User: How can an antibody grip a surface where charged side chains, which prefer water, lie among greasy ones, which prefer burial? That is the problem on this antibiotic biosynthesis monooxygenase from Pseudomonadota.

Target: MPTTPTIARIWRGRTRRDIADAYEPYLRAEGIPPLEKTALGVQLLREDRDTETWFTTISYWADMQAMTAFTKGEPTKVHHLDRDAEFLIELPERIEIHRILVDRRGLR

Starting antibody: VH: DVQLQESGPSLVKPSQTLSLTCSVTGDSKKIFLWSWIRKFPGNRLEYMGYVLFDGKTSYNPSLKSRISITRDTSKNQYYLDLNSVTTEDTATYYCANLKYNYWGQGTLVTVSA VL: DIVLTQSPATLSVTPGNSVSLSCRASQSISTNLHWYQQKSHESPRLLIKYASQSVSGIPSRFSGSGSGTDFTLSINSVETEDFGMYFCQQSYSVPDTFGGGTKLEIK

Computed backbone of the complex, before any changes:
């Protein structure tokens, strides 16, 4: 039985434009697999701007309990990758946690 | 901790290639990017470029046709090659990681006939 | 390239007095500006990162402010060991660039 997600956990980070092409494979290799093990779904998004590139990771969870089992009780805590401090212009201080009000993905 | 040390010739003739080595010691596992910076007579600093741990590079456009930055991860060393030097390339050369504030001691390279 | 203009070029000060050093960027660089000190025959030393953030091991008399295009390094109660060159550096856009420097010297 597929489980419908009710929580989106959103991480956002930004790099200089010149470093983005090195960060993306790093983030894909190191940041995504831990989420894939436990989340109902994971998206990695990229937006190139004039001098910066923004990355967004969205993970989807059945409820807060499932998500906090992944985070070990600190739902807004950012789990920085080893090289994030060098890659990111600023280290994010908090994770965004949203209740999903509408989810029409995969209806077809 | 991390230590950086530049090495190479202190005198290079015009039109030759300036080649420097940056040796890295200590716990450098968190370091992903290595850069070269030079200081000209008169205290002007120029960011020359960098090499990433995976070998990708980025160079200052003013140097793009002349500069090469490479690495040897087995030796924990990073290299600068600057082709076709002139007396205007006389400077103190530093290897550095600016994000974590690691700098070598600097090495003066004089370009002179 | 983003041009960083430092002023004044030379600043004479009596130890114990306070000073402010200016760095102006040719375009907005948000807070991606860093301050370095370089004494004779030494490597640059990071004083302030990201316009106003403190750096471990740097005396609290050093502070920074600003965003966008106008940035200031303040030194409260200058000590004799503070004399030397001061540079700002931007990390907003490739290539990274440095200001022309301010020389802090004894009056």
């Amino acid at each position: 039985m597929p489980t419908t997600p009710t929580i989106a956990r959103i991480w956002r980070g930004r790099t200089r434009r010149d470093i983005a092409d090195a960060y993306e494979p790093y983030l894909r290799a190191e940041g995504i697999p831990p989420l894939e093990k436990t989340a109902l779904g994971v998206q990695l998004l990229r937006e190139d701007r004039d001098t910066e590139t923004w990355f967004t990771t969205i993970s989807y969870w059945a409820d807060m309990q499932a998500m906090t089992a992944f985070t070990k009780g600190e739902p807004t805590k950012v789990h920085h990758l080893d090289r994030d401090a060098e890659f990111l212009i600023e280290l994010p201080e908090r994770i965004e946690i949203h209740r999903i009000l509408v989810d029409r993905r995969g209806l077809r | 901790d991390v230590q950086l040390q530049e090495s190479g010739p202190s005198l290079v003739k015009p039109s030759q290639t300036l080649s420097l080595t940056c040796s890295v010691t200590g716990d450098s596992k968190k370091i992903f990017l290595w850069s070269w910076i030079r200081k000209f007579p008169g205290n002007r600093l120029e960011y020359m470029g960098y090499v990433l741990f995976d070998g990708k590079t980025s160079y200052n456009p003013s140097l793009k046709s002349r500069i090469s930055i490479t690495r040897d991860t087995s030796k924990n060393q990073y290299y600068l090659d600057l082709n076709s030097v002139t007396t205007e390339d006389t400077a103190t050369y530093y290897c550095a990681n600016l994000k974590y504030n690691y700098w070598g001691q600097g090495t003066l390279v004089t370009v002179s006939a | 390239d983003i041009v960083l203009t430092q002023s004044p070029a030379t600043l004479s000060v009596t130890p114990g007095n306070s000073v402010s050093l200016s760095c102006r960027a040719s375009q907005s660089i948000s807070t991606n500006l860093h301050w370095y000190q370089q004494k004779s025959h030494e490597s640059p030393r990071l004083l302030i990162k990201y316009a106003s953030q403190s750096v471990s091991g740097i005396p609290s008399r050093f502070s920074g402010s600003g965003s966008g295009t106008d940035f200031t390094l303040s030194i409260n109660s200058v000590e004799t060991e503070d004399f030397g060159m001061y540079f700002c550096q931007q990390s907003y856009s490739v290539p990274d660039t440095f200001g022309g420097g301010t020389k802090l010297e004894i009056k």

Reply: It has to cover the greasy parts while giving any buried charge a partner. The structures and binding effects here are all predictions, and none of these antibodies has been made or tested. Numbering runs sequentially along each chain, not by an antibody scheme. The starting design has no reliably modelled position on the target.

User: What happens with VH Ile31 to Arg and VH Leu52 to Phe?

Reply: The pair is expected to hurt. It adds a charge to CDR-H1 and a ring to CDR-H2, but placement is uncertain before and after, so no contact explains it. The starting design stays.

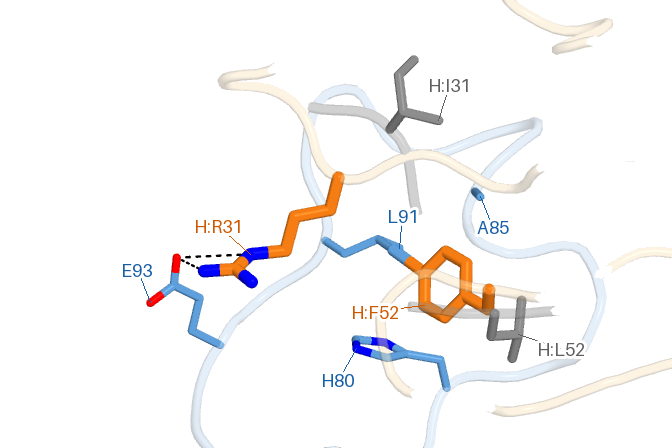
VH Ile31 to Arg and Leu52 to Phe near target His80, Ala85, Leu91 and Glu93, with the old binder laid onto the new pose, old side chains gray, new ones orange and target residues blue. Here and below, any dashes link polar atoms that lie close in one sampled model; the text follows the consensus of the predictions, so the two can differ.

User: What about VH Tyr50 to Asp with VL Ser93 to Asp?

Reply: These should hurt too, and are dropped. They put negative charges in CDR-H2 and CDR-L3 without settling the antibody anywhere.

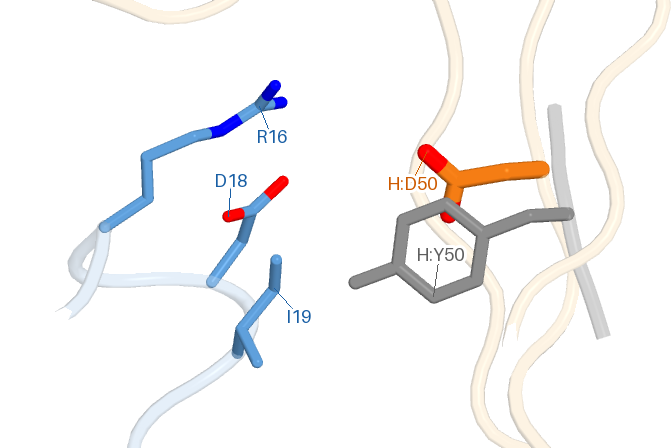
VH Tyr50 to Asp, with target Arg16, Asp18 and Ile19.

User: And VH Lys99 to Val with VL Asp96 to Glu?

Reply: The prediction is that they hurt, so neither stays. CDR-H3 loses a charge and a CDR-L3 acid grows longer, with no dependable interface to show why that matters.

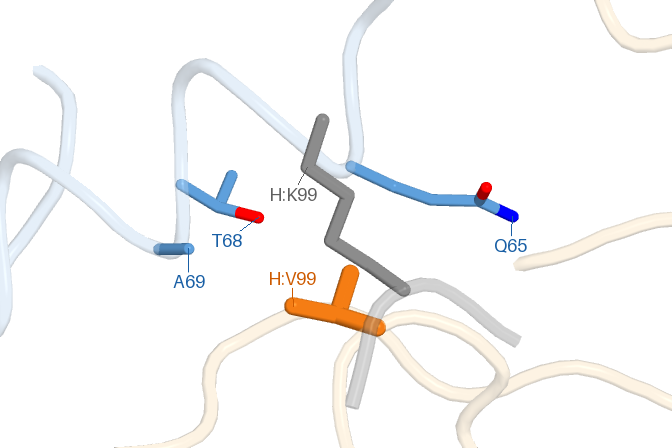
VH Lys99 to Val near target Gln65, Thr68 and Ala69, with the old binder laid onto the new pose.

User: How do VH Tyr100 to Asp and VL Ser91 to Leu fare?

Reply: They are expected to hurt and are set aside. An aromatic ring becomes an acid and a small polar group becomes greasy, but the docking remains unresolved.

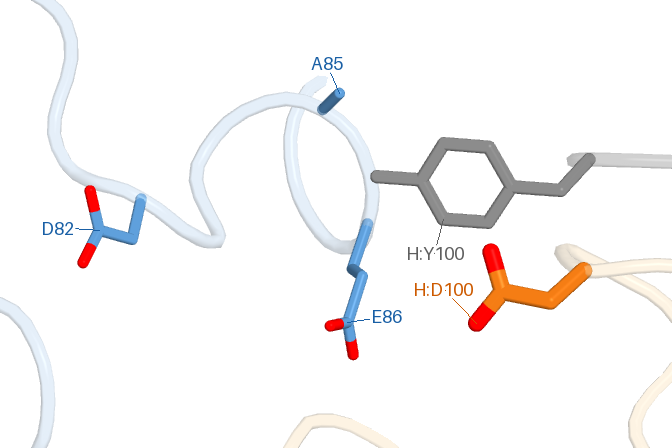
VH Tyr100 to Asp, with target Asp82, Ala85 and Glu86.

User: Suppose the round is VH Phe32 to Leu with VH Lys99 to Tyr?

Reply: That is predicted to hurt. CDR-H1 loses a ring and CDR-H3 gains one, with no trustworthy contacts to interpret. The starting design stands.

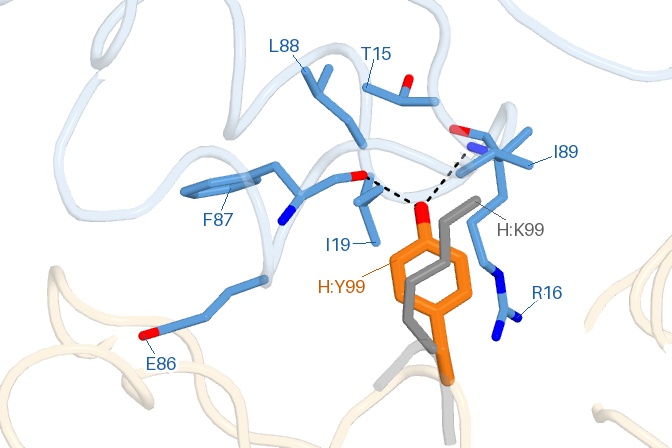
VH Lys99 to Tyr near target Arg16, Ile19 and Glu86 through Ile89, with the old binder laid onto the new pose.

User: What about VL Tyr92 to Arg alone?

Reply: This replacement is expected to hurt and is discarded. It trades a CDR-L3 ring for a flexible positive group, and the uncertain placement leaves the reason open.

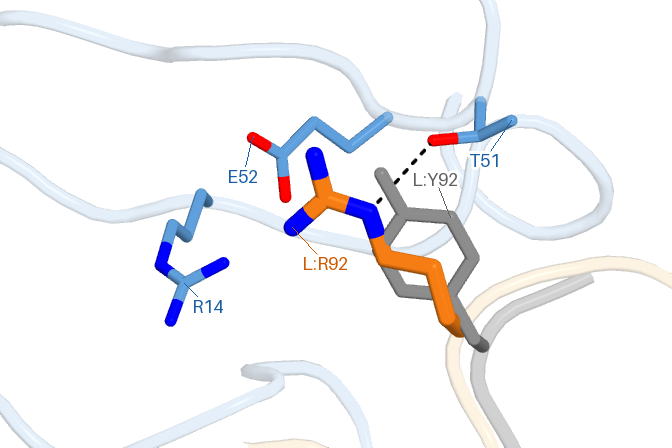
VL Tyr92 to Arg, with target Arg14, Thr51 and Glu52.

User: And VH Leu98 to Phe?

Reply: It is expected to help, giving a new best design so far. The antibody now takes a defined position. In CDR-H3, Phe98 lies against target Arg16 and Ile19 and forms a backbone hydrogen bond with target Glu86. A broad, flat ring may cover arginine and a branched hydrocarbon together better than leucine can.

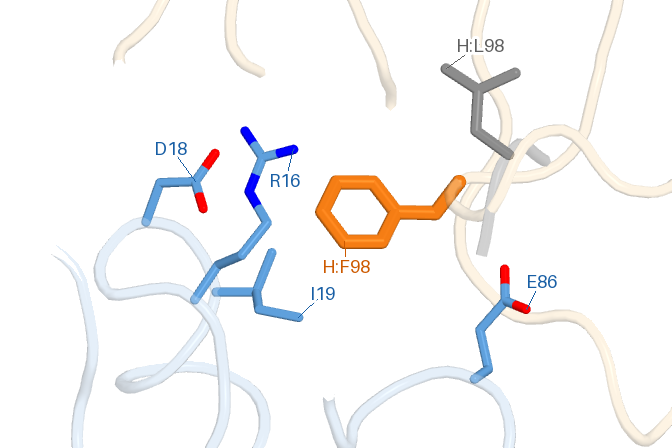
VH Leu98 to Phe near target Arg16, Asp18, Ile19 and Glu86, with the old binder laid onto the new pose.

User: From there, what does VH Lys99 to Gly do?

Reply: It is predicted to hurt badly, so lysine stays. Lys99 hydrogen-bonds to the backbone of target Ala85 and Leu88, where a helix gives way to a loop, and with glycine the defined pose disappears. Backbone carbonyls suit lysine's ammonium group, so losing it is a likely cause, though glycine may also loosen CDR-H3.

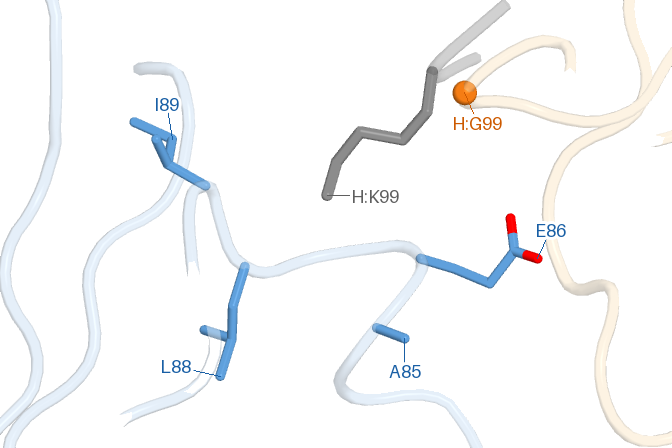
VH Lys99 to Gly, with target Ala85, Glu86, Leu88 and Ile89.

User: And VH Lys30 to Arg?

Reply: No real change is expected, and Lys30 remains. Both side chains only graze target Asp82 and Glu86 from CDR-H1, which probably explains why either positive group serves.

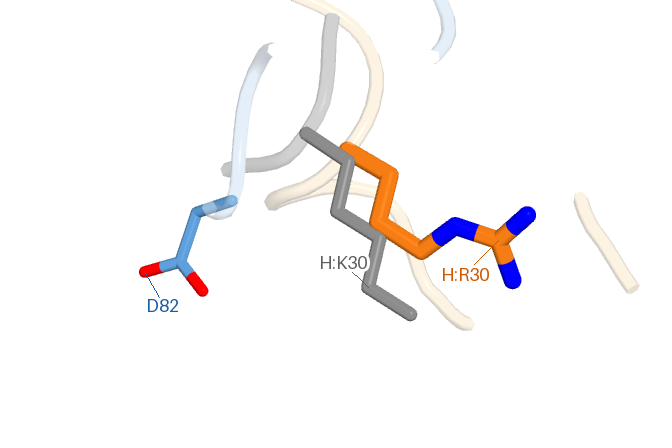
VH Lys30 to Arg, with target Asp82.

User: What about VH Leu33 to Phe with VH Phe98 to Ser?

Reply: Together they are expected to hurt greatly, and both are dropped. Leu33 rests against target Glu86 and Phe98 covers target Arg16 and Ile19, whereas the variant has no reliable placement. Serine is probably too small to stand in for the ring, but this round cannot separate the replacements.

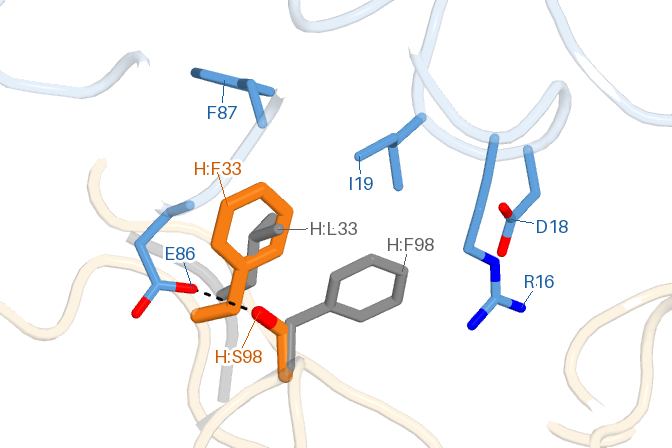
VH Leu33 to Phe and Phe98 to Ser, with target Arg16, Asp18, Ile19, Glu86 and Phe87.

User: How about VH Phe98 to Leu with VL Asp96 to Glu?

Reply: The predictions have these hurting severely, so neither is kept. Phe98 and Asp96 both engage target Arg16, by packing and by a salt bridge, and the modelled interface dissolves. Leucine also lacks a settled pose in the starting design, so the longer acid need not be at fault.

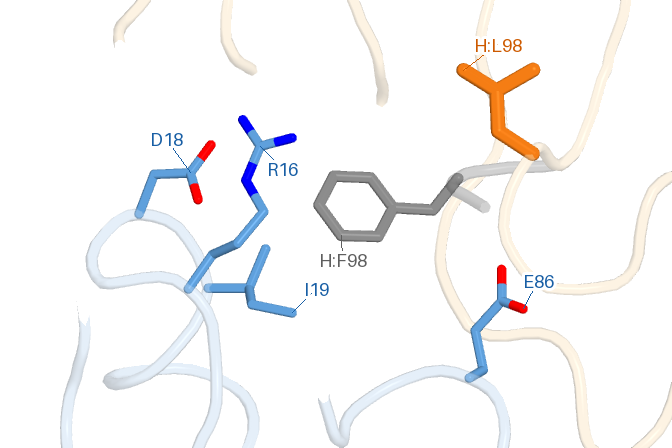
VH Phe98 to Leu near target Arg16, Asp18, Ile19 and Glu86, with the variant laid onto the earlier pose.

User: And VH Phe32 to Val with VL Asp96 to Gly?

Reply: They are expected to hurt and are left behind. Phe32 leans on target Arg83, while Asp96 pairs with target Arg16. Losing a partner for each arginine could explain why the docking becomes uncertain.

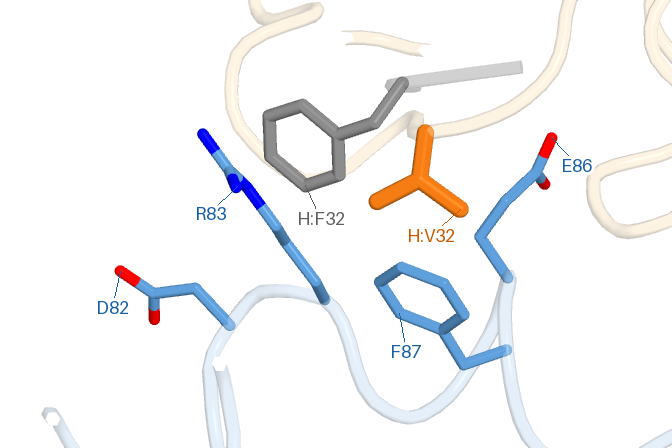
VH Phe32 to Val near target Asp82, Arg83, Glu86 and Phe87, with the variant laid onto the earlier pose.

User: What follows from VH Leu52 to Val with VL Asp96 to Ala?

Reply: This pair is predicted to hurt a great deal and is discarded. No clear pose survives. Leu52 only brushes target Ala22, so the lost salt bridge to target Arg16 seems the likelier cause, though it is not isolated.

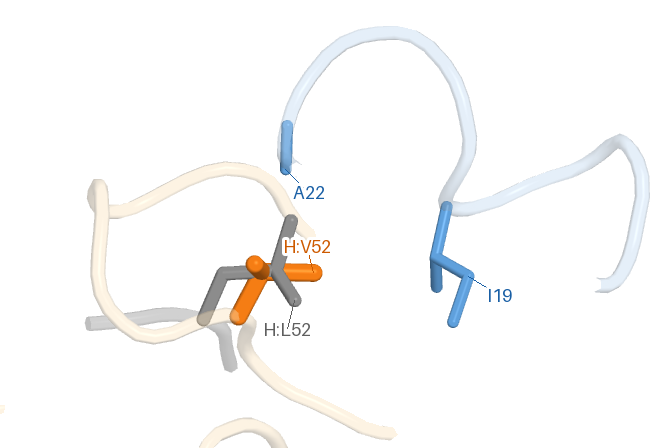
VH Leu52 to Val near target Ile19 and Ala22, with the variant laid onto the earlier pose.

User: What about VH Ile31 to Lys with VH Phe32 to Tyr?

Reply: They are expected to help greatly, and both join the best design so far. Ile31 scarcely reaches target Glu86, whereas Lys31 lies against target Asp82. The ring at 32 shifts its contact from target Arg83 to Glu86. VH Lys30 and Leu33 gain backbone hydrogen bonds with target Arg83 and Glu86 respectively, and VH Leu52 settles against target Ala22. A positive charge and a more polar ring plausibly suit this acid-rich stretch and seat CDR-H1 better, but the credit belongs to the pair.

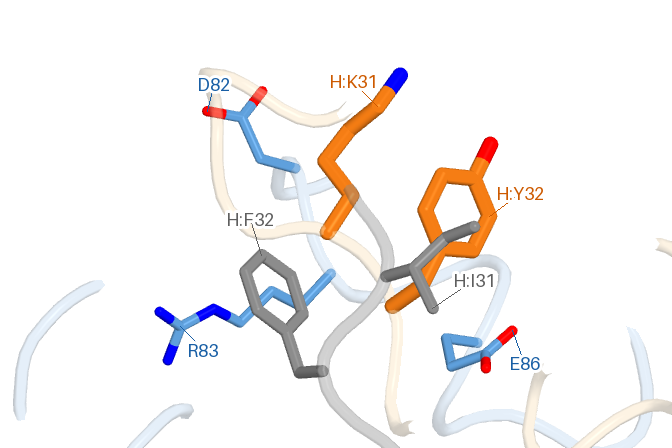
VH Ile31 to Lys and Phe32 to Tyr, with target Asp82, Arg83 and Glu86.

User: And VH Lys31 to Ile with VH Phe53 to Val?

Reply: Expect these to hurt badly, leaving the best design so far unchanged. Lys31 meets target Asp82, and Phe53 in CDR-H2 sits against target Arg83 and Phe87. The variant has no dependable pose, perhaps because short, branched side chains supply neither the charge nor the aromatic face.

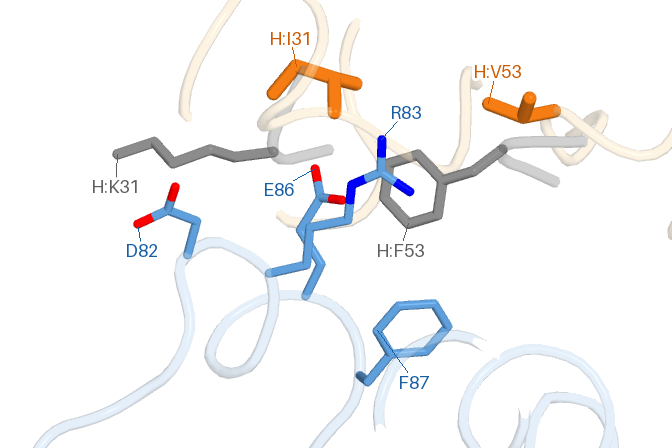
VH Lys31 to Ile and Phe53 to Val, with target Asp82, Arg83, Glu86 and Phe87.

User: How do VH Phe53 to Pro and VH Lys99 to Val do?

Reply: They are predicted to hurt heavily and are dropped. The antibody loses its defined position. Proline removes the ring beside target Arg83 and Phe87. Valine cannot reproduce Lys99's hydrogen bonds to target Ala85 and Leu88, and may miss its packing against target Glu86. Either loss could be enough.

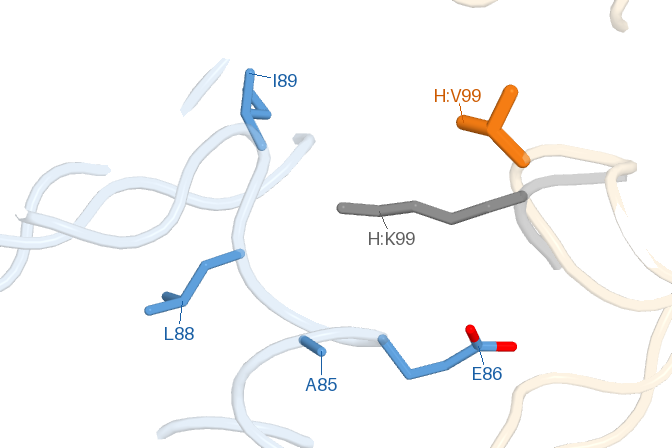
VH Lys99 to Val near target Ala85, Glu86, Leu88 and Ile89, with the variant laid onto the earlier pose.

User: What about VH Phe98 to Ile with VL Asn32 to Asp?

Reply: These are expected to hurt sharply, so neither stays. Phe98 spans target Arg16, Ile19 and Glu86, while Asn32 in CDR-L1 has no consistent target contact. The loss of a clear pose therefore points toward the missing ring, although the added charge may contribute.

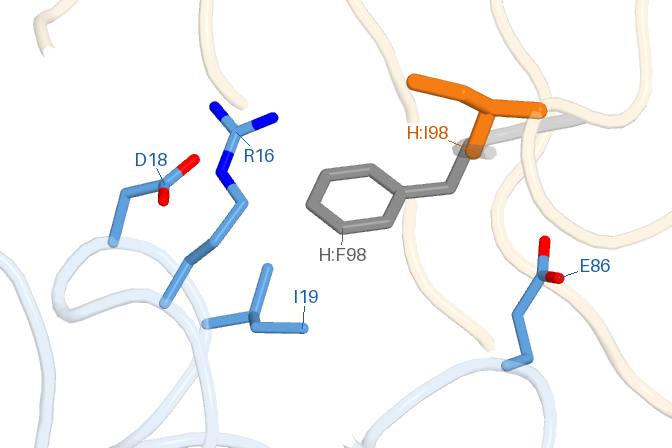
VH Phe98 to Ile near target Arg16, Asp18, Ile19 and Glu86, with the variant laid onto the earlier pose.

User: And VH Leu33 to Phe with VL Tyr50 to Met?

Reply: The pair is expected to help and is carried forward. Phe33 keeps leucine's packing and backbone hydrogen bond with target Glu86, but trades target Ile19 for Phe87. In CDR-L2, Met50 keeps tyrosine's contact with target Ile89 and also reaches Glu90. VH Phe53 gains target Tyr26, and VL Gln53 hydrogen-bonds to target Glu90. Meanwhile VH Leu52 leaves target Ala22, and VL Ser91 leaves target Arg16.

A fuller aromatic cluster and a flexible methionine may fit better, though neither is isolated. Phe33's presence here suggests that Ser98 is the main problem in their shared round.

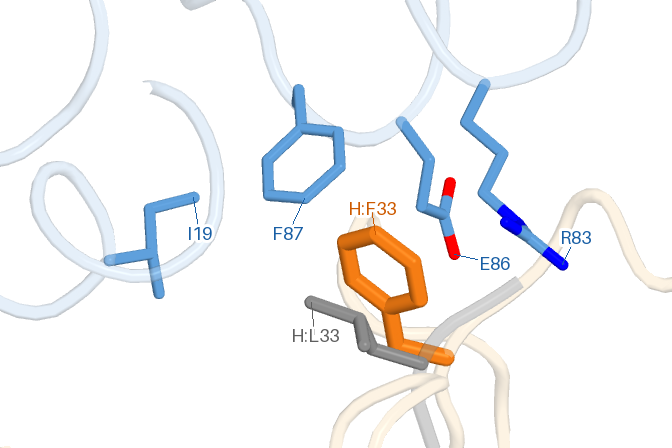
VH Leu33 to Phe, with target Ile19, Arg83, Glu86 and Phe87.

User: Which design is best overall?

Reply: This last one, which has a confidently modelled interface and is predicted to bind far better than the start. It carries VH Lys31, Tyr32, Phe33 and Phe98, plus VL Met50.

Final design: VH: DVQLQESGPSLVKPSQTLSLTCSVTGDSKKKYFWSWIRKFPGNRLEYMGYVLFDGKTSYNPSLKSRISITRDTSKNQYYLDLNSVTTEDTATYYCANFKYNYWGQGTLVTVSA VL: DIVLTQSPATLSVTPGNSVSLSCRASQSISTNLHWYQQKSHESPRLLIKMASQSVSGIPSRFSGSGSGTDFTLSINSVETEDFGMYFCQQSYSVPDTFGGGTKLEIK

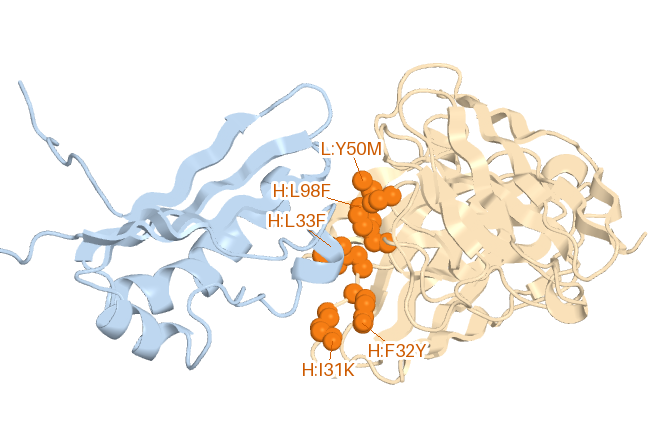
The final complex, with the target pale blue, the binder pale orange and side chains that differ from the start as orange spheres.

User: So what does this target want from a binder?

Reply: The predictions favor a ring at VH 98 over target Arg16 and Ile19, and lysine at VH 99 reaching the target backbone at Ala85 and Leu88. Single replacements support both. Target Glu86 is the hub, contacted by VH Tyr32, Phe33, Asn97, Phe98 and Lys99.

Paired replacements suggest keeping an acid at VL 96 for target Arg16, a positive side chain at VH 31 by target Asp82, tyrosine at VH 32, rings at VH 33 and 53 around target Phe87, and methionine at VL 50 by target Ile89 and Glu90. At the edges, VH Tyr50 and VL Gln53 hydrogen-bond to target Asp18 and Glu90 respectively.

The predictions argue against trading the rings at VH 53 and 98 for smaller side chains, stripping VH Lys99, or neutralizing VL Asp96.